# Shaping a nanobody against a Sulfitobacter DUF2147 protein

An isoleucine on a strand of the target, a DUF2147 domain-containing protein from Sulfitobacter, marks where the starting nanobody's binding loops (CDR1, CDR2 and CDR3) converge. Nothing here is measured: every structure and every effect on binding is a model's prediction.

Target: MIRALLMVGLLATGGTQAAAQSLVGKWDCSGRAGRGEAIRTLQEYKANGQLYHLANMAVGDRRGRIDASIAMRGRWEIKGNSLRENFSSSRLRSLMADGNDISNTSLGRSMSKSLPMRMRMNGPSNTSLTKIKFVSPREFRIVSGRIKGTCTKR

Starting nanobody: QVQLVESGGGLVQAGGSLRLSCAASGFIFFILRMGWYRQAPGKEREFVAAIGVFVGRTYYADSVKGRFTISRDNAKNTVYLQMNSLKPEDTAVYYCAVKVIRNFLRMGAKEYWGQGTQVTVSS

A model of the two together, with the target as the first chain:
């Protein structure tokens, strides 16, 4: 009786929980990939478990640079502060050298063909394991994983 | 892994010309740019010229514009620097530099340097 009342009491408070910090939504993220140059991503996490990333990366400087935009899709799940991302596809959206489209070059074609293989990470299914920390309902930090940085909700 | 071999340096009188070349060899995935830097005794290394591999855009230091021309032979992974109207202040060790994309997804690029070739311009 008393234990059953406690269980019912906890279930009854579930619908009145304070607004939970949730990964669901669209996030503008910035940070660094390893020791490399800056990376910016749009990261979308849908309630149905789908994800979409649009990564914008640059290599070089004012004397010659390449900008790439890569779209990635897959699924996500979160347990506590541990985010698991399983990427199923990728596509090169753009490849620019000093403002000129070079997608239709040997580099652009090579990148497009190699992206599925290069999406392999630690794990058998292109899986990424990432620790995140919410600092507010509209901001979280990526504190471990492939890209370290900060994400802000759109 | 990536080796750079410069050649074409030497002694030349003011107003003369020299042509430097730099051949890149080894395991090279993708070259982003090739270029030249120089260092005179007691000075910092300074930029001279660069050429982007994909669109061939050229960049020059103000001090060499109109006198120096950079070019590339893509088939040989070789960059050239044609130096005309040479002045004594062009005297320096000239270094070839090549920036290579090593891992695009990790945004990895690395710059490789040659050992340098001496250019001496006498008055």
């Amino acid at each position: 009786m008393i234990r059953a009342l406690l269980m019912v009491g906890l279930l009854a408070t579930g619908g009145t929980q304070a607004a939970a910090q949730s990964l669901v939504g669209k996030w503008d993220c910035s940070g660094r990939a390893g020791r490399g140059e800056a990376i910016r991503t749009l990261q979308e996490y849908k309630a149905n478990g789908q994800l979409y990333h649009l990564a914008n990366m640059a290599v070089g400087d004012r004397r010659g640079r390449i900008d790439a935009s890569i779209a990635m899709r897959g699924r996500w799940e979160i347990k506590g502060n541990s985010l698991r991302e399983n990427f199923s596809s990728s596509r090169l959206r753009s490849l620019m050298a000093d403002g000129n489209d070079i997608s239709n070059t040997s580099l652009g074609r090579s990148m497009s063909k190699s992206l599925p293989m290069r999406m392999r990470m630690n794990g058998p299914s292109n899986t990424s394991l990432t620790k995140i920390k919410f600092v507010s309902p509209r901001e979280f930090r990526i504190v471990s994983g492939r890209i370290k940085g900060t994400c802000t909700k759109r | 892994q990536v080796q750079l071999v410069e050649s074409g340096g030497g002694l030349v009188q003011a107003g003369g010309s020299l042509r430097l070349s730099c051949a890149a060899s080894g395991f090279i995935f993708f070259i982003l740019r090739m270029g030249w830097y120089r260092q005179a005794p007691g000075k910092e290394r300074e930029f001279v010229a660069a050429i982007g591999v994909f669109v061939g855009r050229t960049y020059y230091a103000d001090s060499v514009k109109g006198r120096f021309t950079i070019s590339r032979d893509n088939a040989k992974n070789t960059v050239y620097l044609q130096m005309n109207s040479l002045k004594p202040e062009d005297t320096a060790v000239y270094y070839c530099a090549v920036k290579v994309i090593r891992n695009f997804l990790r945004m990895g690029a690395k710059e490789y340097w040659g050992q340098g070739t001496q250019v001496t311009v006498s008055s």

That isoleucine is target I66. Numbering runs sequentially along each chain and follows no antibody scheme. All mutations are in the nanobody, and each design is built on and compared with the baseline, the best design so far.

## The surface around target I66 and L107

The first design combines F54→E/R106→Y. F54, in CDR2, lies against target I66, A97, I102 and L107, while R106, in CDR3, grazes target A33. Predicted binding is essentially unchanged, and the baseline stays. The variant cannot be placed reliably, so its contacts offer no explanation.

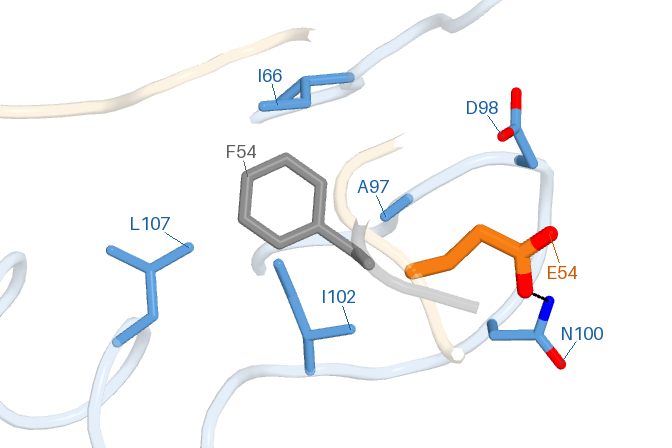
F54→E near target I66, A97, I102 and L107, with the old side chain gray, the new one orange and target residues blue. Here and below, any dashes link polar atoms that lie close in one sampled model; the text follows the consensus of the predictions, so the two can differ.

In F30→I/K99→Y, the outgoing F30 of CDR1 rests on target L107, and K99 of CDR3 only brushes target D61. The pair is predicted to stabilize the complex and is carried forward. I30 reaches target I66 and L107, while Y99 lies along target G60, D61, R63 and G64 and hydrogen-bonds to D61. Binder E111 gains a salt bridge to target R63 as binder R33 loses its own to D61. A ring covering this loop plausibly helps, though neither mutation is tested alone.

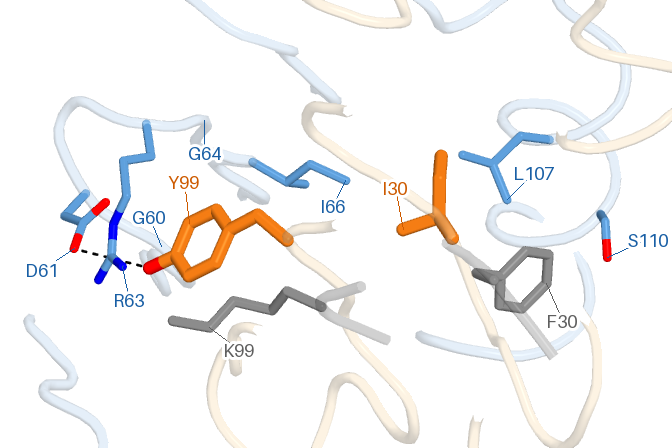
F30→I/K99→Y with target G60, D61, R63, G64, I66 and L107.

I31→T/F54→D changes a CDR1 residue with no lasting contact and the ring on the target's L107 patch. The predicted effect is positive, making this the baseline. D54 touches L107, and binder R106 gains backbone hydrogen bonds to target R35 and G36. Those distant bonds suggest that the nanobody settles differently, an effect either mutation could cause.

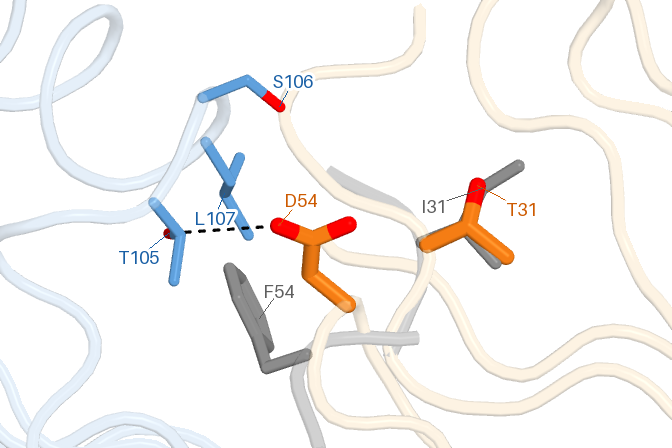
I31→T/F54→D near target T105, S106 and L107, with the old binder laid onto the new pose.

## Target loops and the helical flank

R33→G/R57→H removes arginines that lean on target R63 and skim target N100, respectively. The calculation strongly disfavors the pair, and it is dropped. No dependable pose emerges to show why.

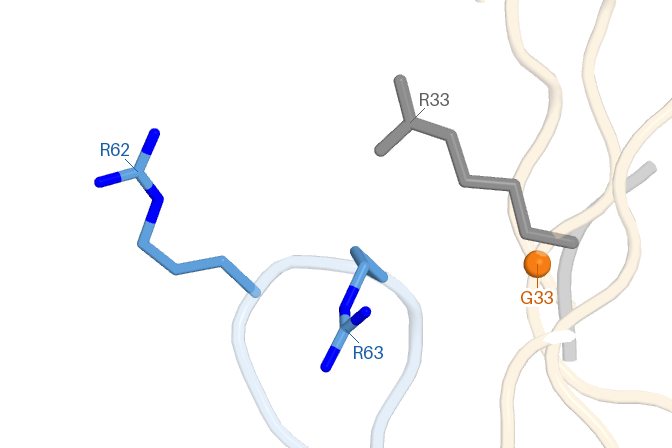
R33→G beside target R62 and R63.

Next comes L32→H/L105→W, where L32 sits on target G64 and I66, and L105 on target M119 and R146. Predicted binding is reduced, so both leucines stay. In a shifted pose, W105 meets target I70, M111, L115, R118 and M119 and hydrogen-bonds to S114, but H32 has no stable partner and Y99 loses its bond to target D61. These losses may outweigh the tryptophan's gains.

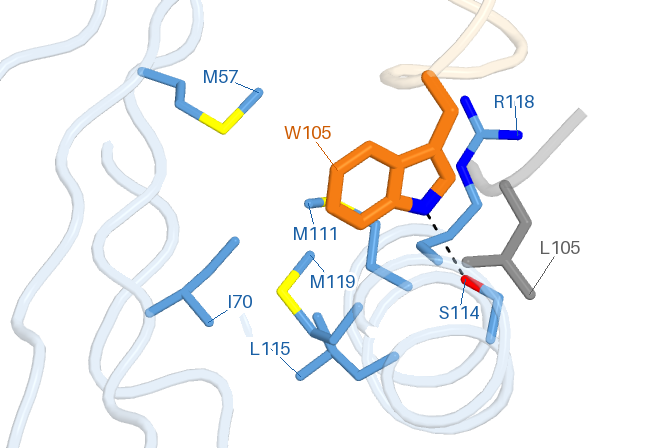
L105→W among target I70, S114, L115 and M119, with the old binder superposed on the new pose.

G108→P replaces a CDR3 glycine in faint contact with target R35, G36 and V59. It is predicted to strengthen binding and joins the baseline. P108 rests against R35, and binder F104 regains target M111. Proline restricts the backbone, so it may hold the loop in a shape that suits the site.

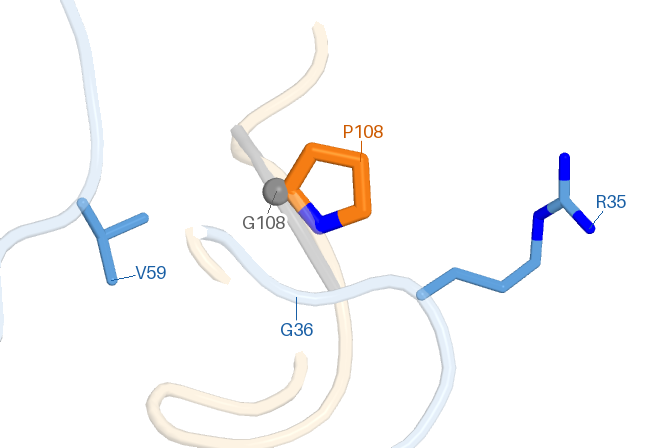
G108→P with target R35, G36 and V59.

## CDR3 against the target's strands

L105→H alters the leucine touching target M119. The predicted effect is strongly negative, and the baseline holds. H105 reaches target M57 as well as M119, but binder R106 loses its backbone bond to target G36. A polar ring probably suits these greasy methionines poorly.

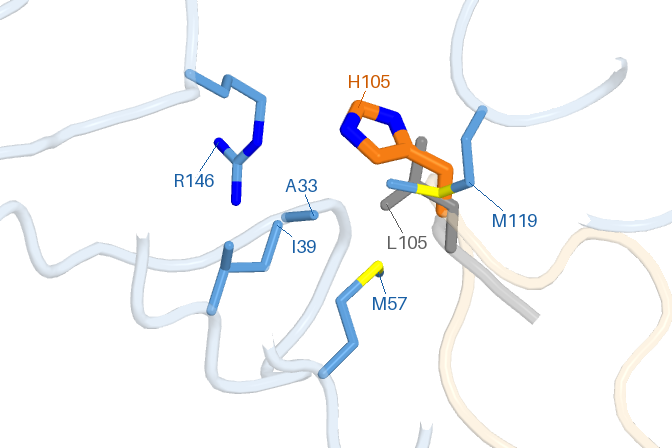
L105→H near target M57 and M119.

F104→W enlarges a ring surrounded by target M57, V59, I66, A68, M111 and L115. Predicted binding is about the same, and F104 remains. Tryptophan keeps all those partners except M111, suggesting that this hydrophobic patch accepts either aromatic side chain.

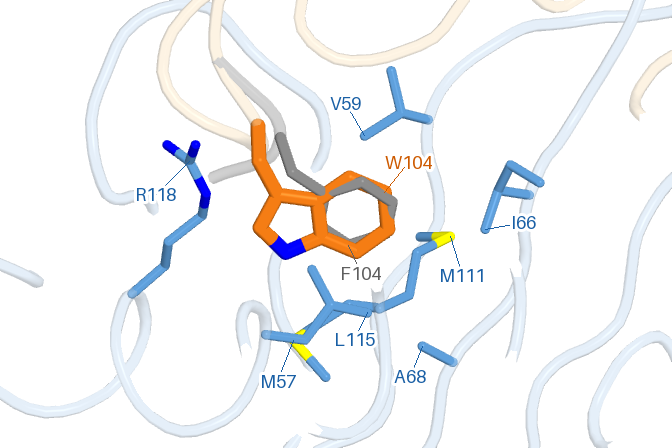
F104→W among target M57, V59, I66, A68, M111 and L115.

A109→M lengthens a CDR3 side chain that just reaches target V59 and G60. It is predicted to destabilize the complex greatly and is discarded. Methionine may lack room here, although without a trustworthy pose that is a guess.

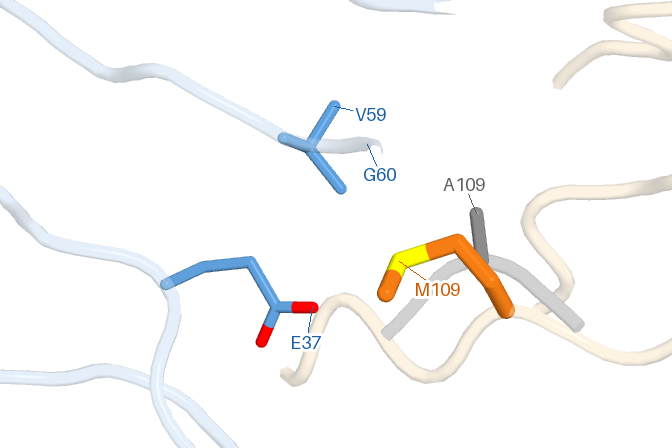
A109→M beside target E37, V59 and G60.

F104→M/R106→L replaces the ring on the target's strands and the arginine that touches target A33 and bonds to the R35 and G36 backbone. Predicted binding falls sharply, and neither mutation is kept. M104 finds no steady contact, while L106 makes a backbone bond to target E37 and touches I39 and M57. The loop seems to lose its seating, but either mutation could be responsible.

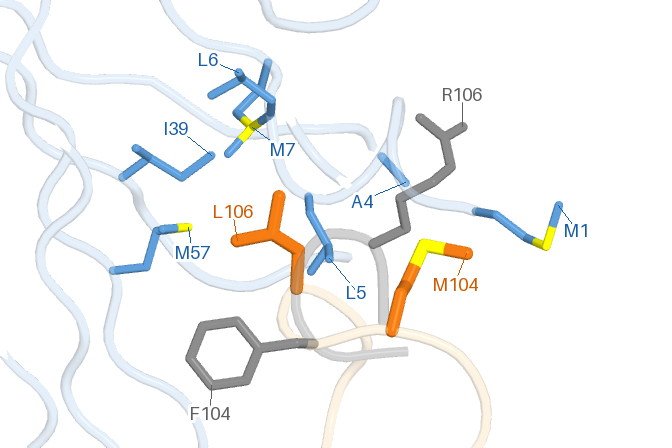
F104→M/R106→L with target I39, M57 and residues near the target's N terminus.

With L105→F, the leucine on target M119 becomes aromatic. The calculation favors this design, which becomes the baseline. F105 spans target M57 and I70 on the strands and helical L115, R118 and M119, while binder D54 gains a hydrogen bond to the backbone of target L107. Compared with histidine, phenylalanine suggests that the ring needs to be nonpolar. Tryptophan reaches similar partners, but its accompanying L32→H clouds that comparison.

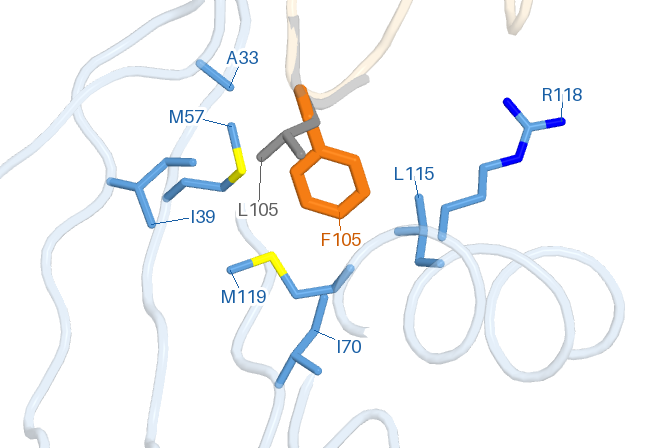
L105→F among target M57, I70, L115, R118 and M119.

## The hydrophobic patch and its polar rim

L32→M changes the CDR1 leucine lying on target G64 and I66. It is predicted to weaken binding substantially, so L32 stays. M32 keeps both partners and adds target R65, while D54 loses its bond to target L107. Leucine's branched shape may fit better, but the contacts hardly explain so large an effect.

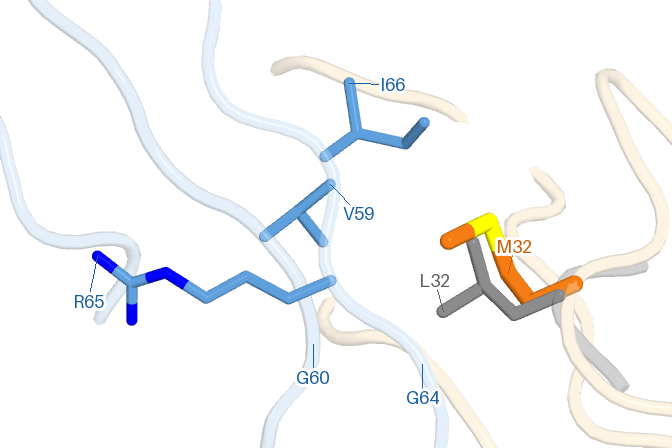
L32→M with target G64, R65 and I66.

In R33→H/F105→D, the arginine starts against target R63 and the phenylalanine between the target's strands and helix. Predicted binding is greatly reduced, leaving the baseline in place. The pose is too uncertain to read. Burying a charge among nonpolar residues would probably be costly, though losing R33 may also matter.

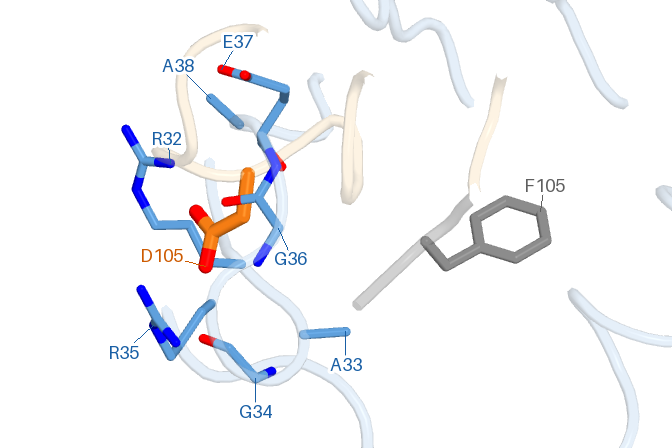
F105→D with target R32 through A38, the variant laid onto the earlier design's pose.

M107→L/P108→E exchanges a methionine loosely touching target R35, G36 and V59 and the proline on R35. The pair is strongly disfavored by the calculation and set aside. L107 engages target A33, E37, M57 and V59, but E108 merely grazes V59. Binder R106 loses its bond to R35 and approaches the like charge of target R146. A disturbed loop may cost more than the added packing returns.

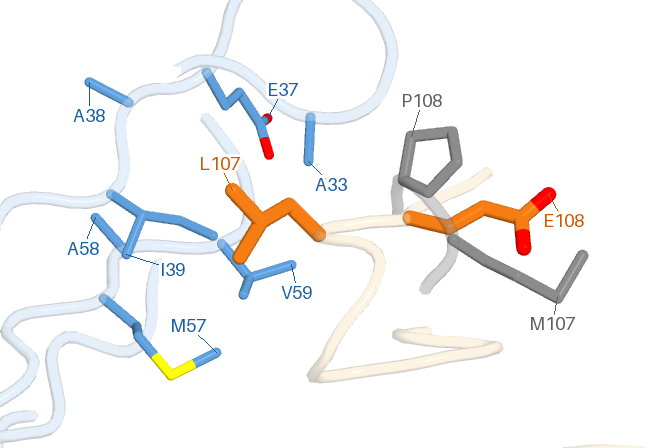
M107→L/P108→E near target A33, E37, M57 and V59, with the old binder overlaid on the new pose.

D54→S shortens the residue that hydrogen-bonds to target T105 and the L107 backbone. The predicted effect is roughly neutral, and D54 is retained. S54 touches target A97 instead, so the aspartate's bonds appear dispensable, perhaps because water competes for them.

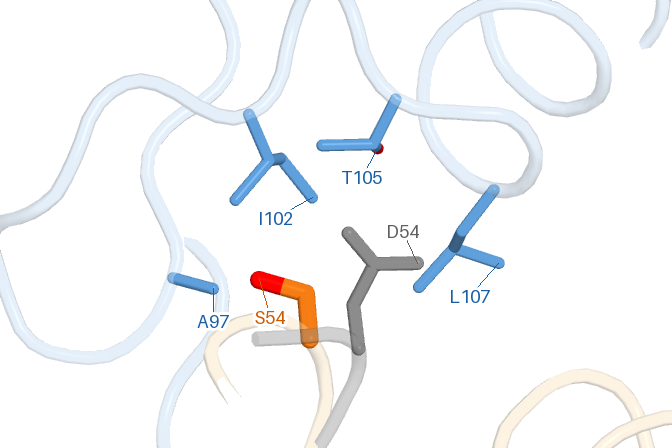
D54→S with target A97, I102, T105 and L107.

F104→L takes the ring off target M57, V59, I66, A68 and L115. This is predicted to destabilize the complex severely, and F104 stays. L104 retains only M57, and binder Y99 slips off target G60 and G64. Together with the tryptophan and methionine designs, this suggests that the patch needs a broad aromatic side chain.

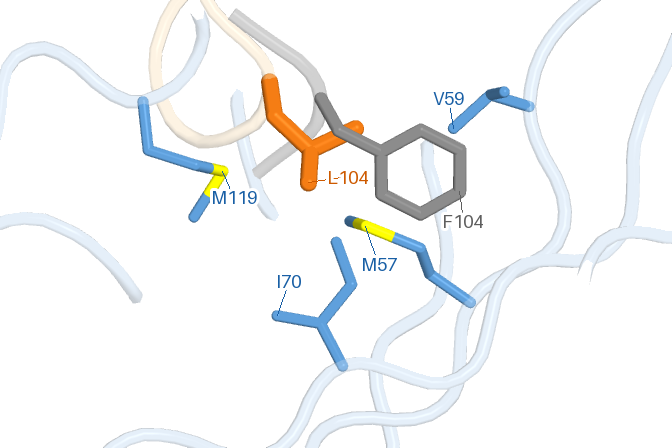
F104→L near target M57, V59, I70 and M119.

Y99→R/I101→V replaces the tyrosine along the target's D61 loop and trims the isoleucine on target V59. Predicted binding is much weaker, and the pair is not adopted. R99 forms a salt bridge with D61 but gives up the ring's packing, while V101 still touches V59. Charge pairing may be a poor substitute for covering the loop, although the smaller valine could contribute.

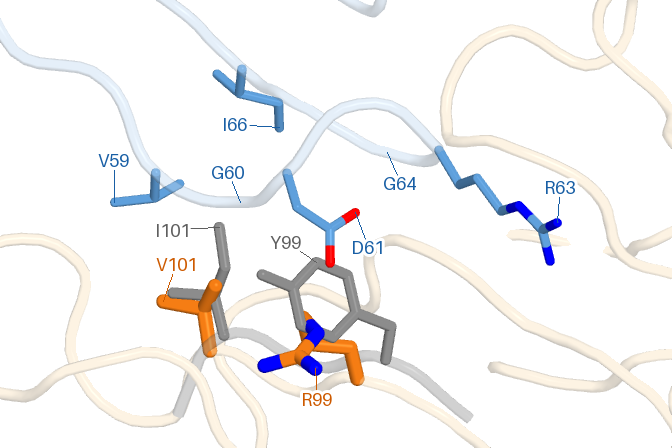
Y99→R/I101→V with target V59, G60, D61, R63 and G64.

## What the interface asks of a binder

The best design carries F30→I/I31→T/F54→D/K99→Y/L105→F/G108→P. Its predicted binding is greatly improved over the start, and its interface is modelled with confidence.

Final nanobody: QVQLVESGGGLVQAGGSLRLSCAASGFIFITLRMGWYRQAPGKEREFVAAIGVDVGRTYYADSVKGRFTISRDNAKNTVYLQMNSLKPEDTAVYYCAVYVIRNFFRMPAKEYWGQGTQVTVSS

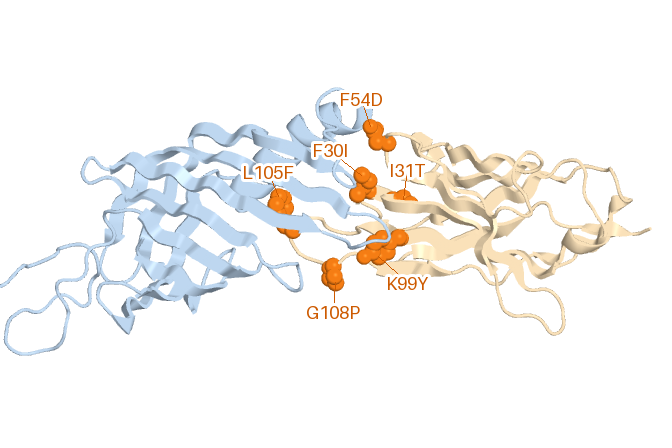
The final complex, with the target pale blue, the binder pale orange and side chains that differ from the start as orange spheres.

The predictions favor an interface carried by CDR3 aromatics: phenylalanine or tryptophan at 104 over target V59 and I66, phenylalanine at 105 between target I70 and M119, and tyrosine at 99 along the target's D61 loop. They also favor proline at 108, a small residue at 109, and backbone bonds from 106 to target R35 and G36. In CDR1, leucine is preferred at 32, and arginine seems worth keeping at 33, though the evidence there, as at 99, comes only from paired mutations. Position 54 accepts aspartate or serine.

The calculations argue against polar or charged side chains at 105, smaller nonaromatic ones at 104, and extra contacts bought by disturbing the backbone pairing of CDR3.